Substitutions in a minibinder against an Actinomyces MsnO8 family oxidoreductase

Target, an MsnO8 family LLM class oxidoreductase from Actinomyces, possibly a single domain of it: MPASAPVLSVLDLVPVSAGRTRAQALAEMTGLARTAEACGYHRYWIAEHHGSTTYLAAATTVLMGQVLAATERIGVASGGIMLPNHAPLVVAEQVGTLAELYPGRVALGLGRAPGTDPLTASALRRRAADPRSFAQEVLETLVYLGQVPDDVPAAVPGSPVPGALPRHGAHPADGGAP

Starting binder, 66 residues: MISLEEEDKQLEKIAKAFDSPPPARAVGNGIVEGLDGEVEYDEDEEIVAVIDLLPDGRLRVRLLYF

Structure prediction before any mutation:
């Protein structure tokens, strides 16, 4: 039995319209987020683009923080962070911090498409030789964000064991955390 | 290197470990309804996984297929 009708969410690429400044576009982003919340939208998604002349959504977790601070209840998600452009630990640190500040309001959408021209990719310091797959990086991100269930395979090559890195909350086996 | 098929199998194992089954929903031309309504994706942005950071500290992982 269907549980409910579909609900609506917003995807914002943070466009800069002709004749507007970047600062005005950012103010319009927070205004749109407040309007979306007032109108009953479920979630506000913020995209990731690099090298665009018309879209400002590149520092996605920074923009997520601004939207979360400007609203009271709407959920906020990356729509999505293109994981090949990032270190999984850094993504987990940023999104985990937002989740501590705004419990129950944060989601992390992850994409695997690089989507970037070669000049932009060089500027991002993307390495073509990293053998890790998207699935391996997703698992790594999950490990940094929380406890890994015992039944999740550790056979993903190159997966870190999180014994030396900070985690949210205490490590259950040790009874404490650094 | 692993194939896209093998990667999708790994992602499915990961999602099972972090998720309850989503409610069944009618889905139009490839739009996945498990993500809080209709979301149109640019092919260059291709979202594959969504991780909800729940207030009790649990993680919920949902996969999107196009």
């Amino acid at each position: 039995m269907p549980a409910s009708a579909p609900v609506l969410s917003v995807l914002d690429l943070v466009p800069v319209s002709a004749g507007r400044t970047r600062a005005q576009a950012l103010a319009e982003m927070t205004g749109l987020a407040r309007t979306a919340e007032a109108c009953g939208y479920h979630r506000y998604w913020i995209a990731e683009h690099h090298g665009s002349t018309t879209y400002l959504a590149a520092a996605t977790t920074v923009l997520m923080g601004q939207v979360l601070a400007a609203t009271e209840r709407i959920g906020v998600a990356s729509g999505g962070i293109m994981l090949p452009n990032h270190a999984p630990l850094v993504v987990a640190e940023q999104v985990g911090t937002l989740a501590e500040l705004y419990p129950g309001r944060v989601a992390l959408g992850l994409g695997r498409a690089p989507g970037t021209d070669p000049l932009t990719a060089s500027a991002l310091r993307r390495r073509a030789a990293d053998p890790r797959s998207f699935a391996q990086e997703v698992l790594e991100t999950l490990v940094y964000l929380g406890q890994v269930p015992d039944d999740v395979p550790a056979a993903v090559p190159g997966s870190p064991v999180p014994g030396a890195l900070p985690r949210h909350g205490a490590h259950p086996a040790d009874g404490g955390a650094p | 290197m692993i194939s896209l098929e093998e990667e999708d199998k790994q992602l499915e194992k990961i999602a099972k470990a972090f998720d309850s089954p989503p409610p069944a929903r009618a889905v139009g031309n490839g739009i996945v309804e498990g993500l809080d309504g209709e979301v149109e994706y640019d092919e260059d942005e291709e979202i594959v996984a969504v991780i909800d950071l729940l207030p009790d500290g649990r993680l919920r992982v949902r996969l999107l297929y196009f």

The site combines strands, helices and loops. At the start, the binder strand from Glu46 to Leu53 pairs its backbone with target Val106, Leu108 and Leu110. The binder's first helix and the loop after it lie along target Phe134, Ala135, Val138 and Leu142, and binder acids meet target Arg43 and Arg112.

Every structure and outcome here reflects how a prediction model sees the interface, and none comes from an experiment. Each candidate is made from, and compared with, the parent sequence, meaning the best binder so far. Substitutions are always in the binder.

1. Leucine 35 to lysine leaves predicted binding about the same. Neither side chain keeps a steady hold on the target from this loop, so the new charge probably has nothing to act on. Binder Ile14 picks up target Ala135, but the starting binder remains the parent.

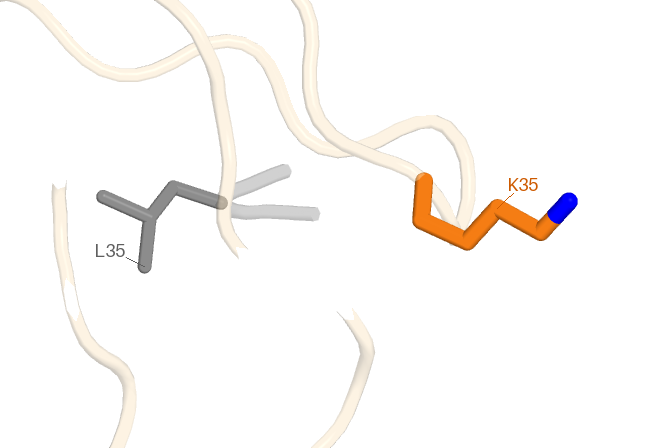
Leucine 35 to lysine, with the old binder overlaid on the new pose and no target residue near enough to draw; close-ups show old side chains in gray, new ones in orange and target residues in blue. These views use one predicted model apiece and draw its polar contacts as dashes; the discussion ignores those that don't recur across predictions.

2. Glutamate 40 to leucine and aspartate 52 to glutamate give a predicted gain. Binder Glu40 only grazes target Leu11, whereas Leu40 rests on target Trp45, a natural partner for a nonpolar side chain. Position 52 gives up its salt bridge to target Arg43, but binder Arg62 no longer sits near that like charge, and binder Glu38 gains a hydrogen bond to target Ser9. The credit cannot be divided, and both substitutions enter the parent sequence.

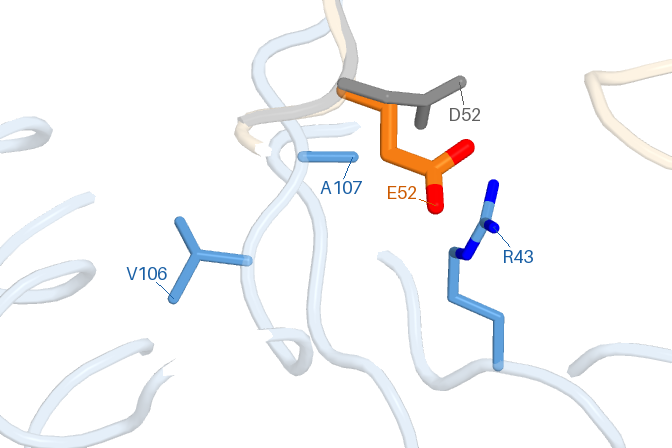
Aspartate 52 to glutamate, with target Arg43, Val106 and Ala107.

3. With leucine 40 to phenylalanine and tyrosine 41 to phenylalanine, the prediction hardly moves. Binder Phe40 keeps the contact with target Trp45 and also reaches target Ser9, while either ring at 41 just brushes target Leu11. Leucine seems to supply enough nonpolar surface already, and the parent stays.

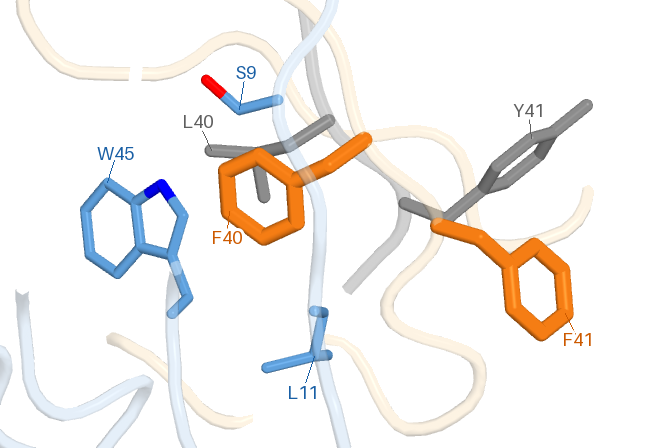
Leucine 40 and tyrosine 41, each to phenylalanine, with target Ser9, Leu11 and Trp45.

4. Phenylalanine 18 to leucine and glutamate 52 to aspartate make the binder less likely to bind, by the model. Both positions keep their partners, including target Leu142 and Pro149 for binder Leu18, so their own contacts do not explain the loss. Elsewhere, binder Ile14 leaves target Ala135, and binder Glu38 stops packing against target Arg43. Neither substitution is kept.

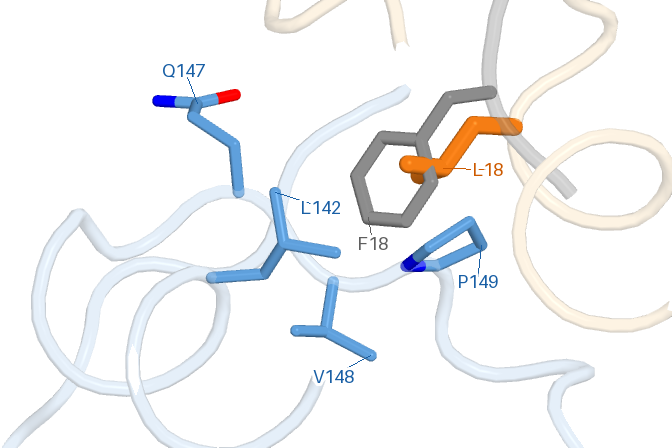
Phenylalanine 18 to leucine, with target Leu142, Gln147, Val148 and Pro149.

5. Glutamate 38 to tyrosine is a predicted loss. The glutamate forms a salt bridge with target Arg43 and hydrogen bonds with target Ser9 and Trp45. The tyrosine instead lies against target Pro6 and pairs its backbone with target Val7 and Ser9, while binder Leu40 comes off target Trp45. A bulky neutral ring appears to be a poor replacement for a carboxylate in this polar cluster, and Glu38 stays.

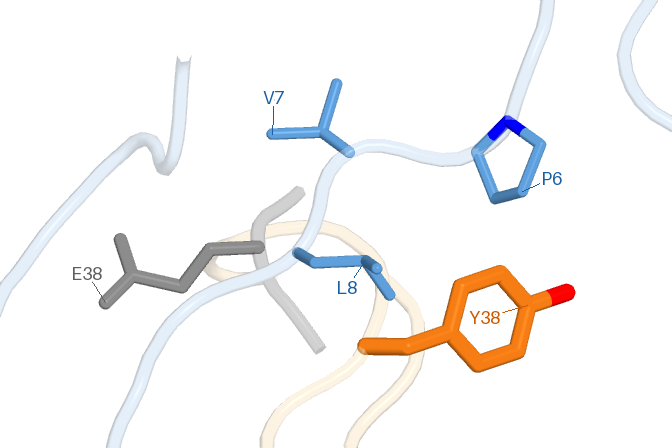
Glutamate 38 to tyrosine, with the old binder overlaid on the new pose and target Pro6, Val7 and Leu8 drawn.

6. Isoleucine 47 to threonine together with isoleucine 51 to phenylalanine brings a large predicted loss. Binder Thr47 hydrogen-bonds to the backbone of target Gly80 but gives up the isoleucine's packing on target Trp45 and Gly79. Binder Phe51 reaches further, adding target Leu110 and Val138, yet binder Leu59 and Val61 lose target Leu145 and Leu142, respectively. The ring may crowd its neighbors off the target helix, or the smaller, polar threonine may be the cost. Both isoleucines remain.

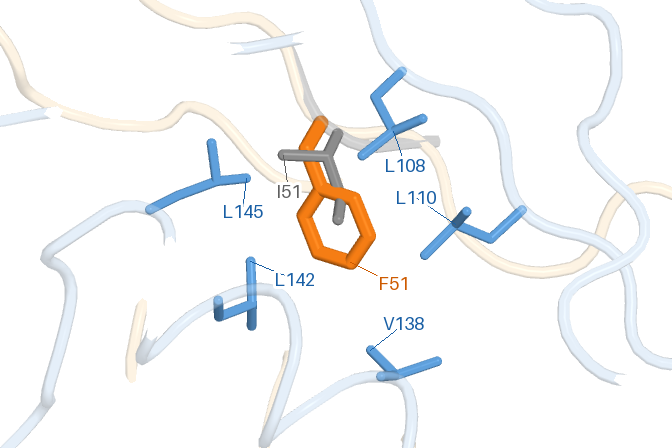
Isoleucine 51 to phenylalanine, with target Leu108, Leu110, Val138, Leu142 and Leu145.

7. Phenylalanine 18 to leucine, now with alanine 49 to methionine, makes no real predicted difference. Binder Leu18 again holds target Leu142 and Pro149, so leucine is tolerable in this combination. Binder Met49 keeps the backbone bond to target Leu110 and extends to target Val138, perhaps offset by binder Leu59 and Val61 withdrawing from target Leu142. The parent sequence is unchanged.

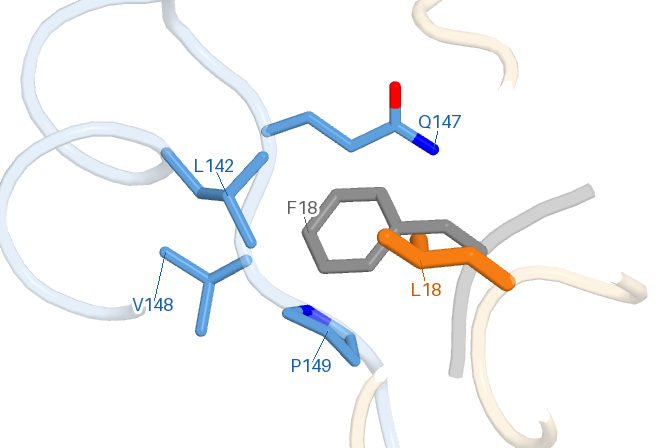
Phenylalanine 18 to leucine, with target Leu142, Gln147, Val148 and Pro149.

8. Isoleucine 14 to glutamate and glutamate 38 to arginine leave the binder far less likely to bind, by the model. No reliable pose emerges, so only the old contacts offer clues. Binder Ile14 packs against target Ala135 and Leu139, an unwelcoming surface for a charge, and an arginine at 38 would face target Arg43 with a like charge. Either could be responsible, and both are dropped.

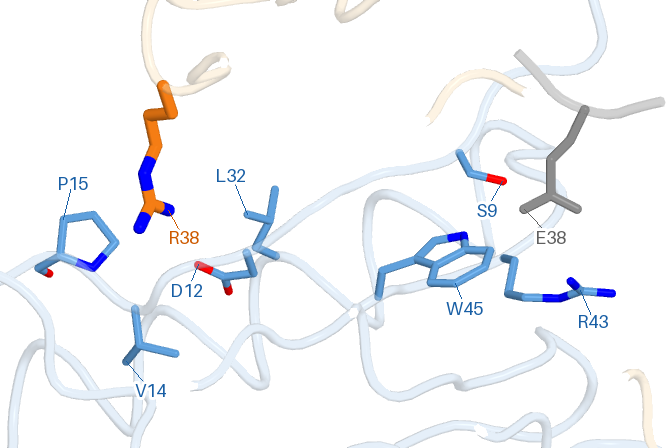
Glutamate 38 to arginine, overlaid on the earlier design's pose, with target residues including Ser9, Arg43 and Trp45.

9. For leucine 35 to valine and alanine 49 to leucine, the predicted outcome is level with the parent. Position 35 goes from a glancing touch on target Arg43 to no stable contact. Binder Leu49 fills space against target Leu110, Phe134 and Val138, while binder Glu38 loses packing on target Arg43 and Trp45. The added nonpolar contact brings no net benefit, and the parent stands.

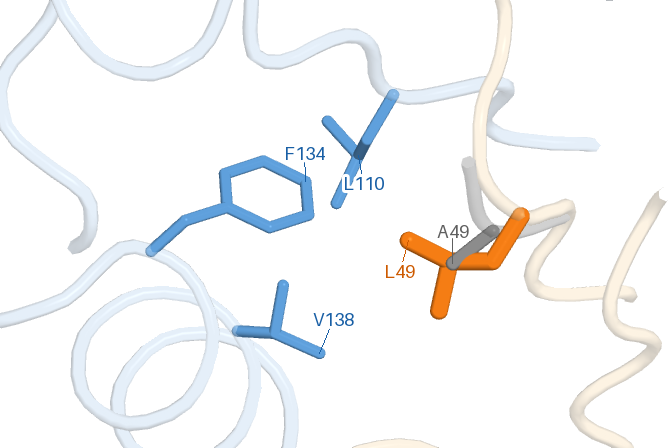
Alanine 49 to leucine, with target Leu110, Phe134 and Val138.

10. Alanine 49 to proline makes the binder more likely to bind, by the model. Proline keeps the backbone bond to target Leu110, which it can accept through its carbonyl, and packs against target Leu110, Phe134 and Val138. Leucine reaches the same residues without a gain, so proline's compact shape or backbone restraint may be what matters. The pose also shifts: binder Asn29 pairs with the backbone of target Leu11, binder Leu4 meets target Arg112, and binder Glu38 releases target Ser9. Pro49 joins the parent sequence.

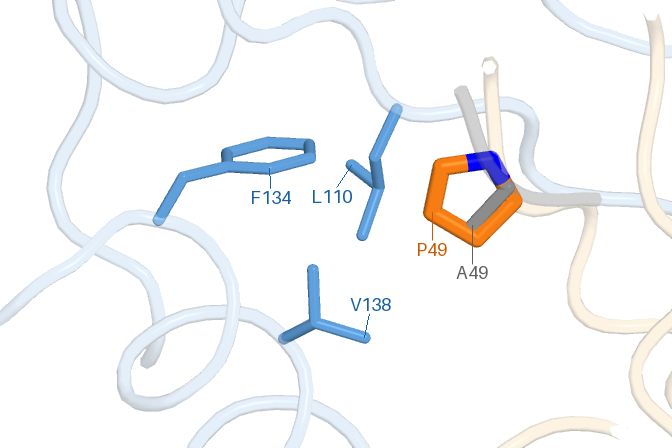
Alanine 49 to proline, with target Leu110, Phe134 and Val138.

11. Glutamate 7 to isoleucine and asparagine 29 to glycine produce a steep predicted loss, and the model settles on no dependable pose. In the parent, binder Glu7 forms a salt bridge with target Arg112 and hydrogen-bonds to the backbone of target Phe134 and Ala135, neither of which an isoleucine side chain can do. Glycine could still make Asn29's backbone bond to target Leu11, but its flexibility may loosen that segment. The effects cannot be separated, and neither substitution is kept.

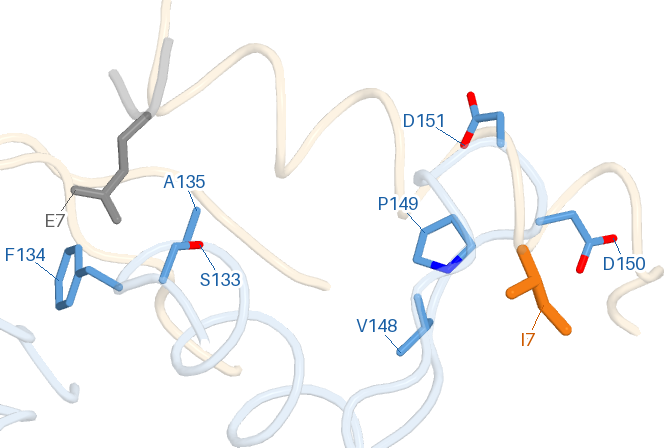
Glutamate 7 to isoleucine, overlaid on the earlier design's pose, with target residues including Ser133, Phe134 and Ala135.

12. Aspartate 8 to threonine with phenylalanine 18 to glutamine is much less likely to bind, by the model. Binder Thr8 loses the aspartate's salt bridge to target Arg112. Of the phenylalanine's partners, target Leu142, Val148 and Pro149, the polar Gln18 retains only the proline. Giving up a charge pair and nonpolar cover together plausibly outweighs binder Leu59's new contacts with target Leu142 and Gln147. The parent is retained.

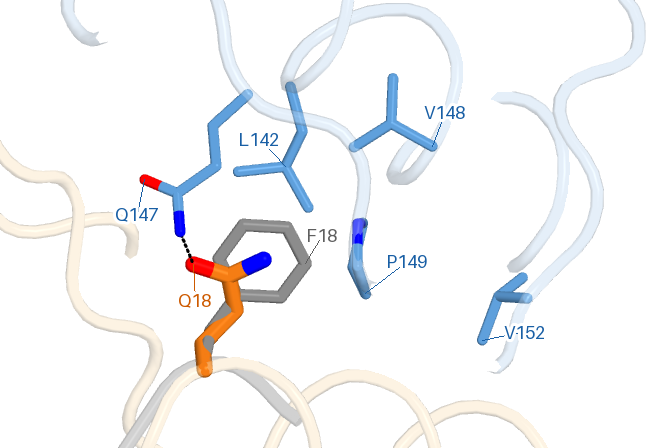
Phenylalanine 18 to glutamine, with target Leu142, Gln147, Val148, Pro149 and Val152.

13. Leucine 53 to phenylalanine and arginine 62 to phenylalanine yield a predicted gain. Binder Phe53 keeps the leucine's backbone bond to target Val106 and its packing on target Val95 and Ala99, and now also packs against target Val106 and Leu145. At 62, a positive charge close to target Arg43 gives way to a ring resting on target Trp45. Fuller packing and relief of repulsion may both contribute, and both substitutions are carried forward.

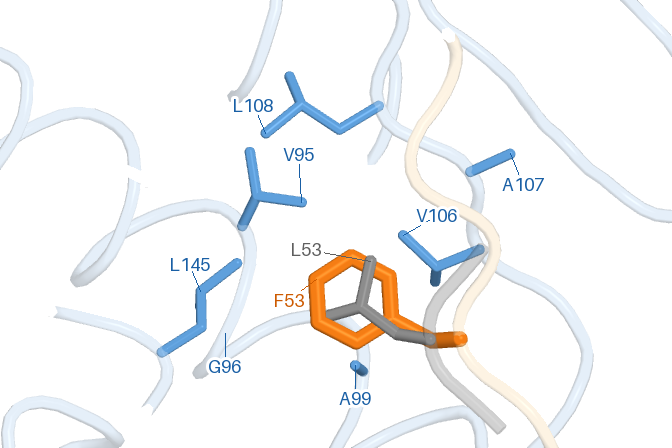
Leucine 53 to phenylalanine, with target residues including Val95, Ala99, Val106 and Leu145.

14. Glycine 34 to aspartate and phenylalanine 53 to leucine register neither a predicted gain nor a loss. Binder Leu53 gives up the extra packing on target Val106 and Leu145, while binder Asp34 settles against target Val7 and binder Glu33 adds packing on target Val7 and Ser9. This hints that position 62 matters more in the preceding gain, although Asp34 could be compensating. The parent keeps Gly34 and Phe53.

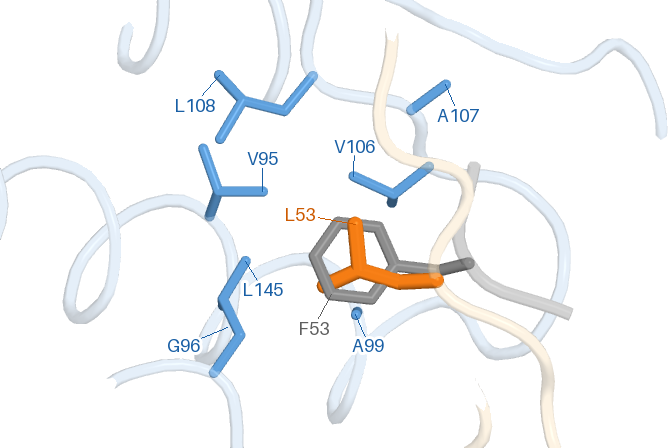
Phenylalanine 53 to leucine, with target residues including Val95, Ala99, Val106 and Leu145.

15. Glutamine 10 to asparagine has little predicted effect. The glutamine only skims target Ser133 and Ala135, and the shorter amide skims just the alanine, as suits a peripheral position. Binder Glu7 also loses its salt bridge to target Arg112 with no evident penalty. Gln10 stays.

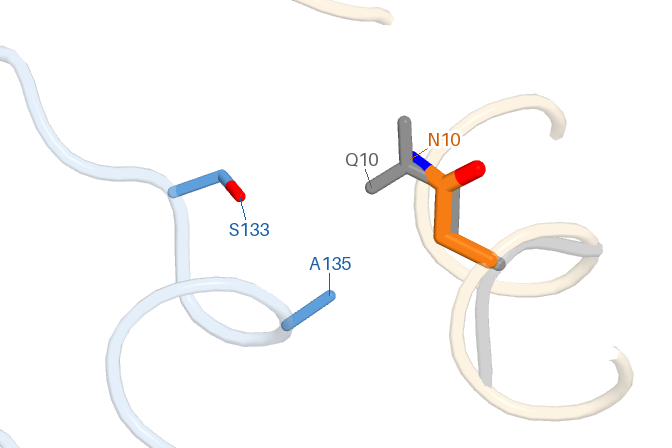
Glutamine 10 to asparagine, with target Ser133 and Ala135.

16. A predicted loss follows phenylalanine 18 to valine and glutamate 33 to aspartate. Binder Val18 touches target Gln147 and Pro149 but no longer reaches target Leu142. In the parent, binder Glu33 now serves the polar cluster earlier held by Glu38. Asp33 keeps its bonds to target Val7, Ser9 and Arg43 but loses both the hydrogen bond and the packing with target Trp45. Either side chain may simply be too short, and neither is adopted.

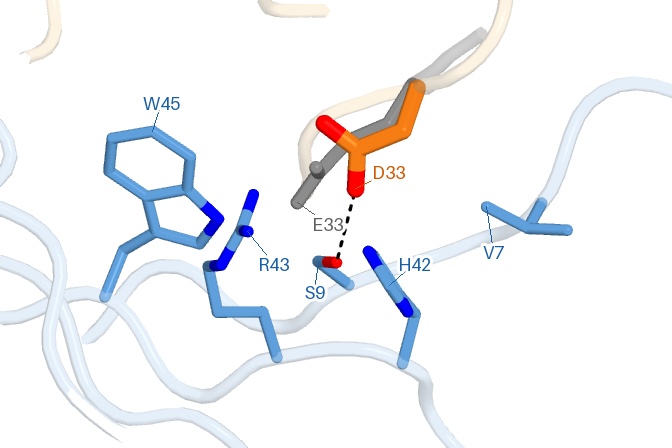
Glutamate 33 to aspartate, with target Val7, Ser9, His42, Arg43 and Trp45.

17. Glutamate 7 to isoleucine, this time with phenylalanine 18 to tyrosine, is about as likely to bind as the parent, by the model. Binder Ile7 abandons the glutamate's polar bonds and lies against target Arg132. Binder Tyr18 preserves the packing on target Leu142 and Pro149 and adds a hydrogen bond to the backbone of target Gln147, which may compensate. Glu7 is thus dispensable in this setting, so its removal may not by itself explain candidate 11. The parent does not change.

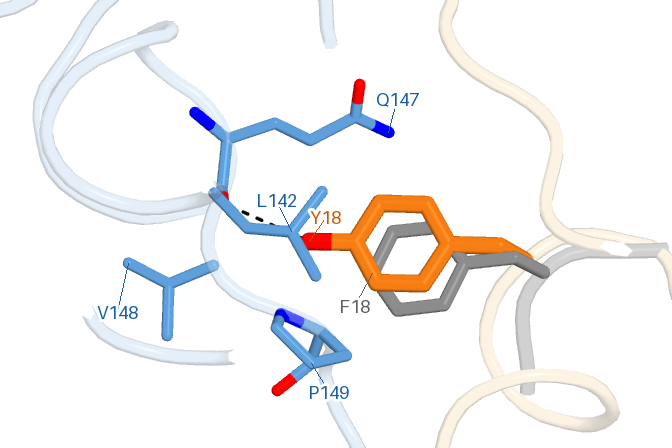
Phenylalanine 18 to tyrosine, with target Leu142, Gln147, Val148 and Pro149.

18. Leucine 54 to lysine and proline 55 to threonine cause a large predicted loss. Binder Leu54 has only a faint contact with target Gly104, and the lysine has no steady one. Binder Pro55 packs on that glycine, whereas Thr55 meets target Gln147 in a different overall pose. Such modest contacts hardly explain the drop, but the proline may help shape the turn that ends the pairing strand. Both substitutions are discarded.

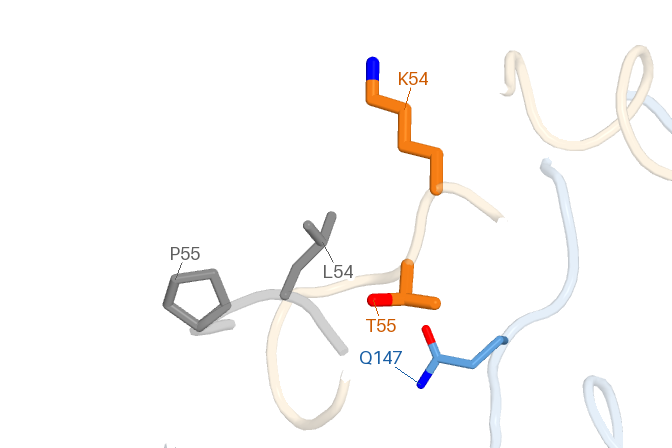
Leucine 54 to lysine and proline 55 to threonine, with the old binder overlaid on the new pose and target Gln147 drawn.

The best design overall is candidate 13, which carries Leu40, Pro49, Glu52, Phe53 and Phe62. Its modelled interface is confident, and it is far more likely to bind than the starting binder, by the model.

Final binder: MISLEEEDKQLEKIAKAFDSPPPARAVGNGIVEGLDGEVLYDEDEEIVPVIEFLPDGRLRVFLLYF

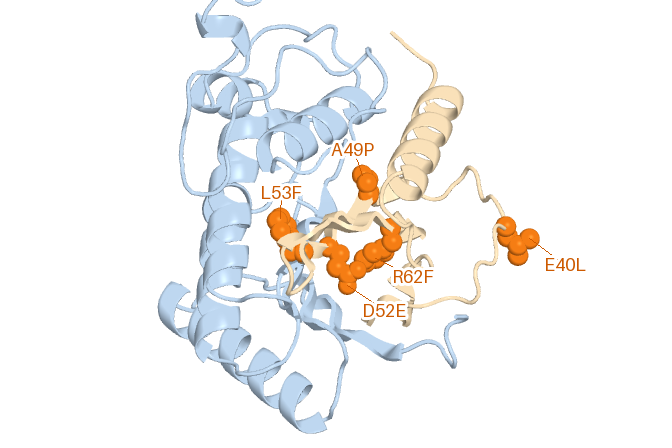
The whole final complex, with the target in pale blue, the binder in pale orange and side chains that differ from the start as orange spheres.

The predictions favor a binder that pairs backbones with this target in two places: binder Pro49, Ile51 and Phe53 along target Leu110, Leu108 and Val106, and binder Asn29, Ile31 and Glu33 along target Leu11, Ser9 and Val7. Proline at 49 is the only gain traced to a single substitution. Position 51 is best left as isoleucine, and 53 takes phenylalanine or possibly leucine. Position 18 suits a nonpolar or aromatic side chain long enough to reach target Leu142, and target Trp45 welcomes nonpolar cover such as binder Phe62.

Around the target's arginines, the predictions favor acids: binder Glu33 and Glu52 at target Arg43, with Glu33 also reaching target Ser9 and Trp45, and binder Asp8 and Glu46 at target Arg112, where Glu7 can be spared in at least one setting. They argue against positive charge near target Arg43, a bulky neutral ring in place of the acid serving that cluster, and polar replacements at binder positions 14, 18 and 47. They also caution against altering binder Asn29 or the Leu54 and Pro55 turn. Most of these warnings rest on paired substitutions, so the blame for any one residue remains an inference.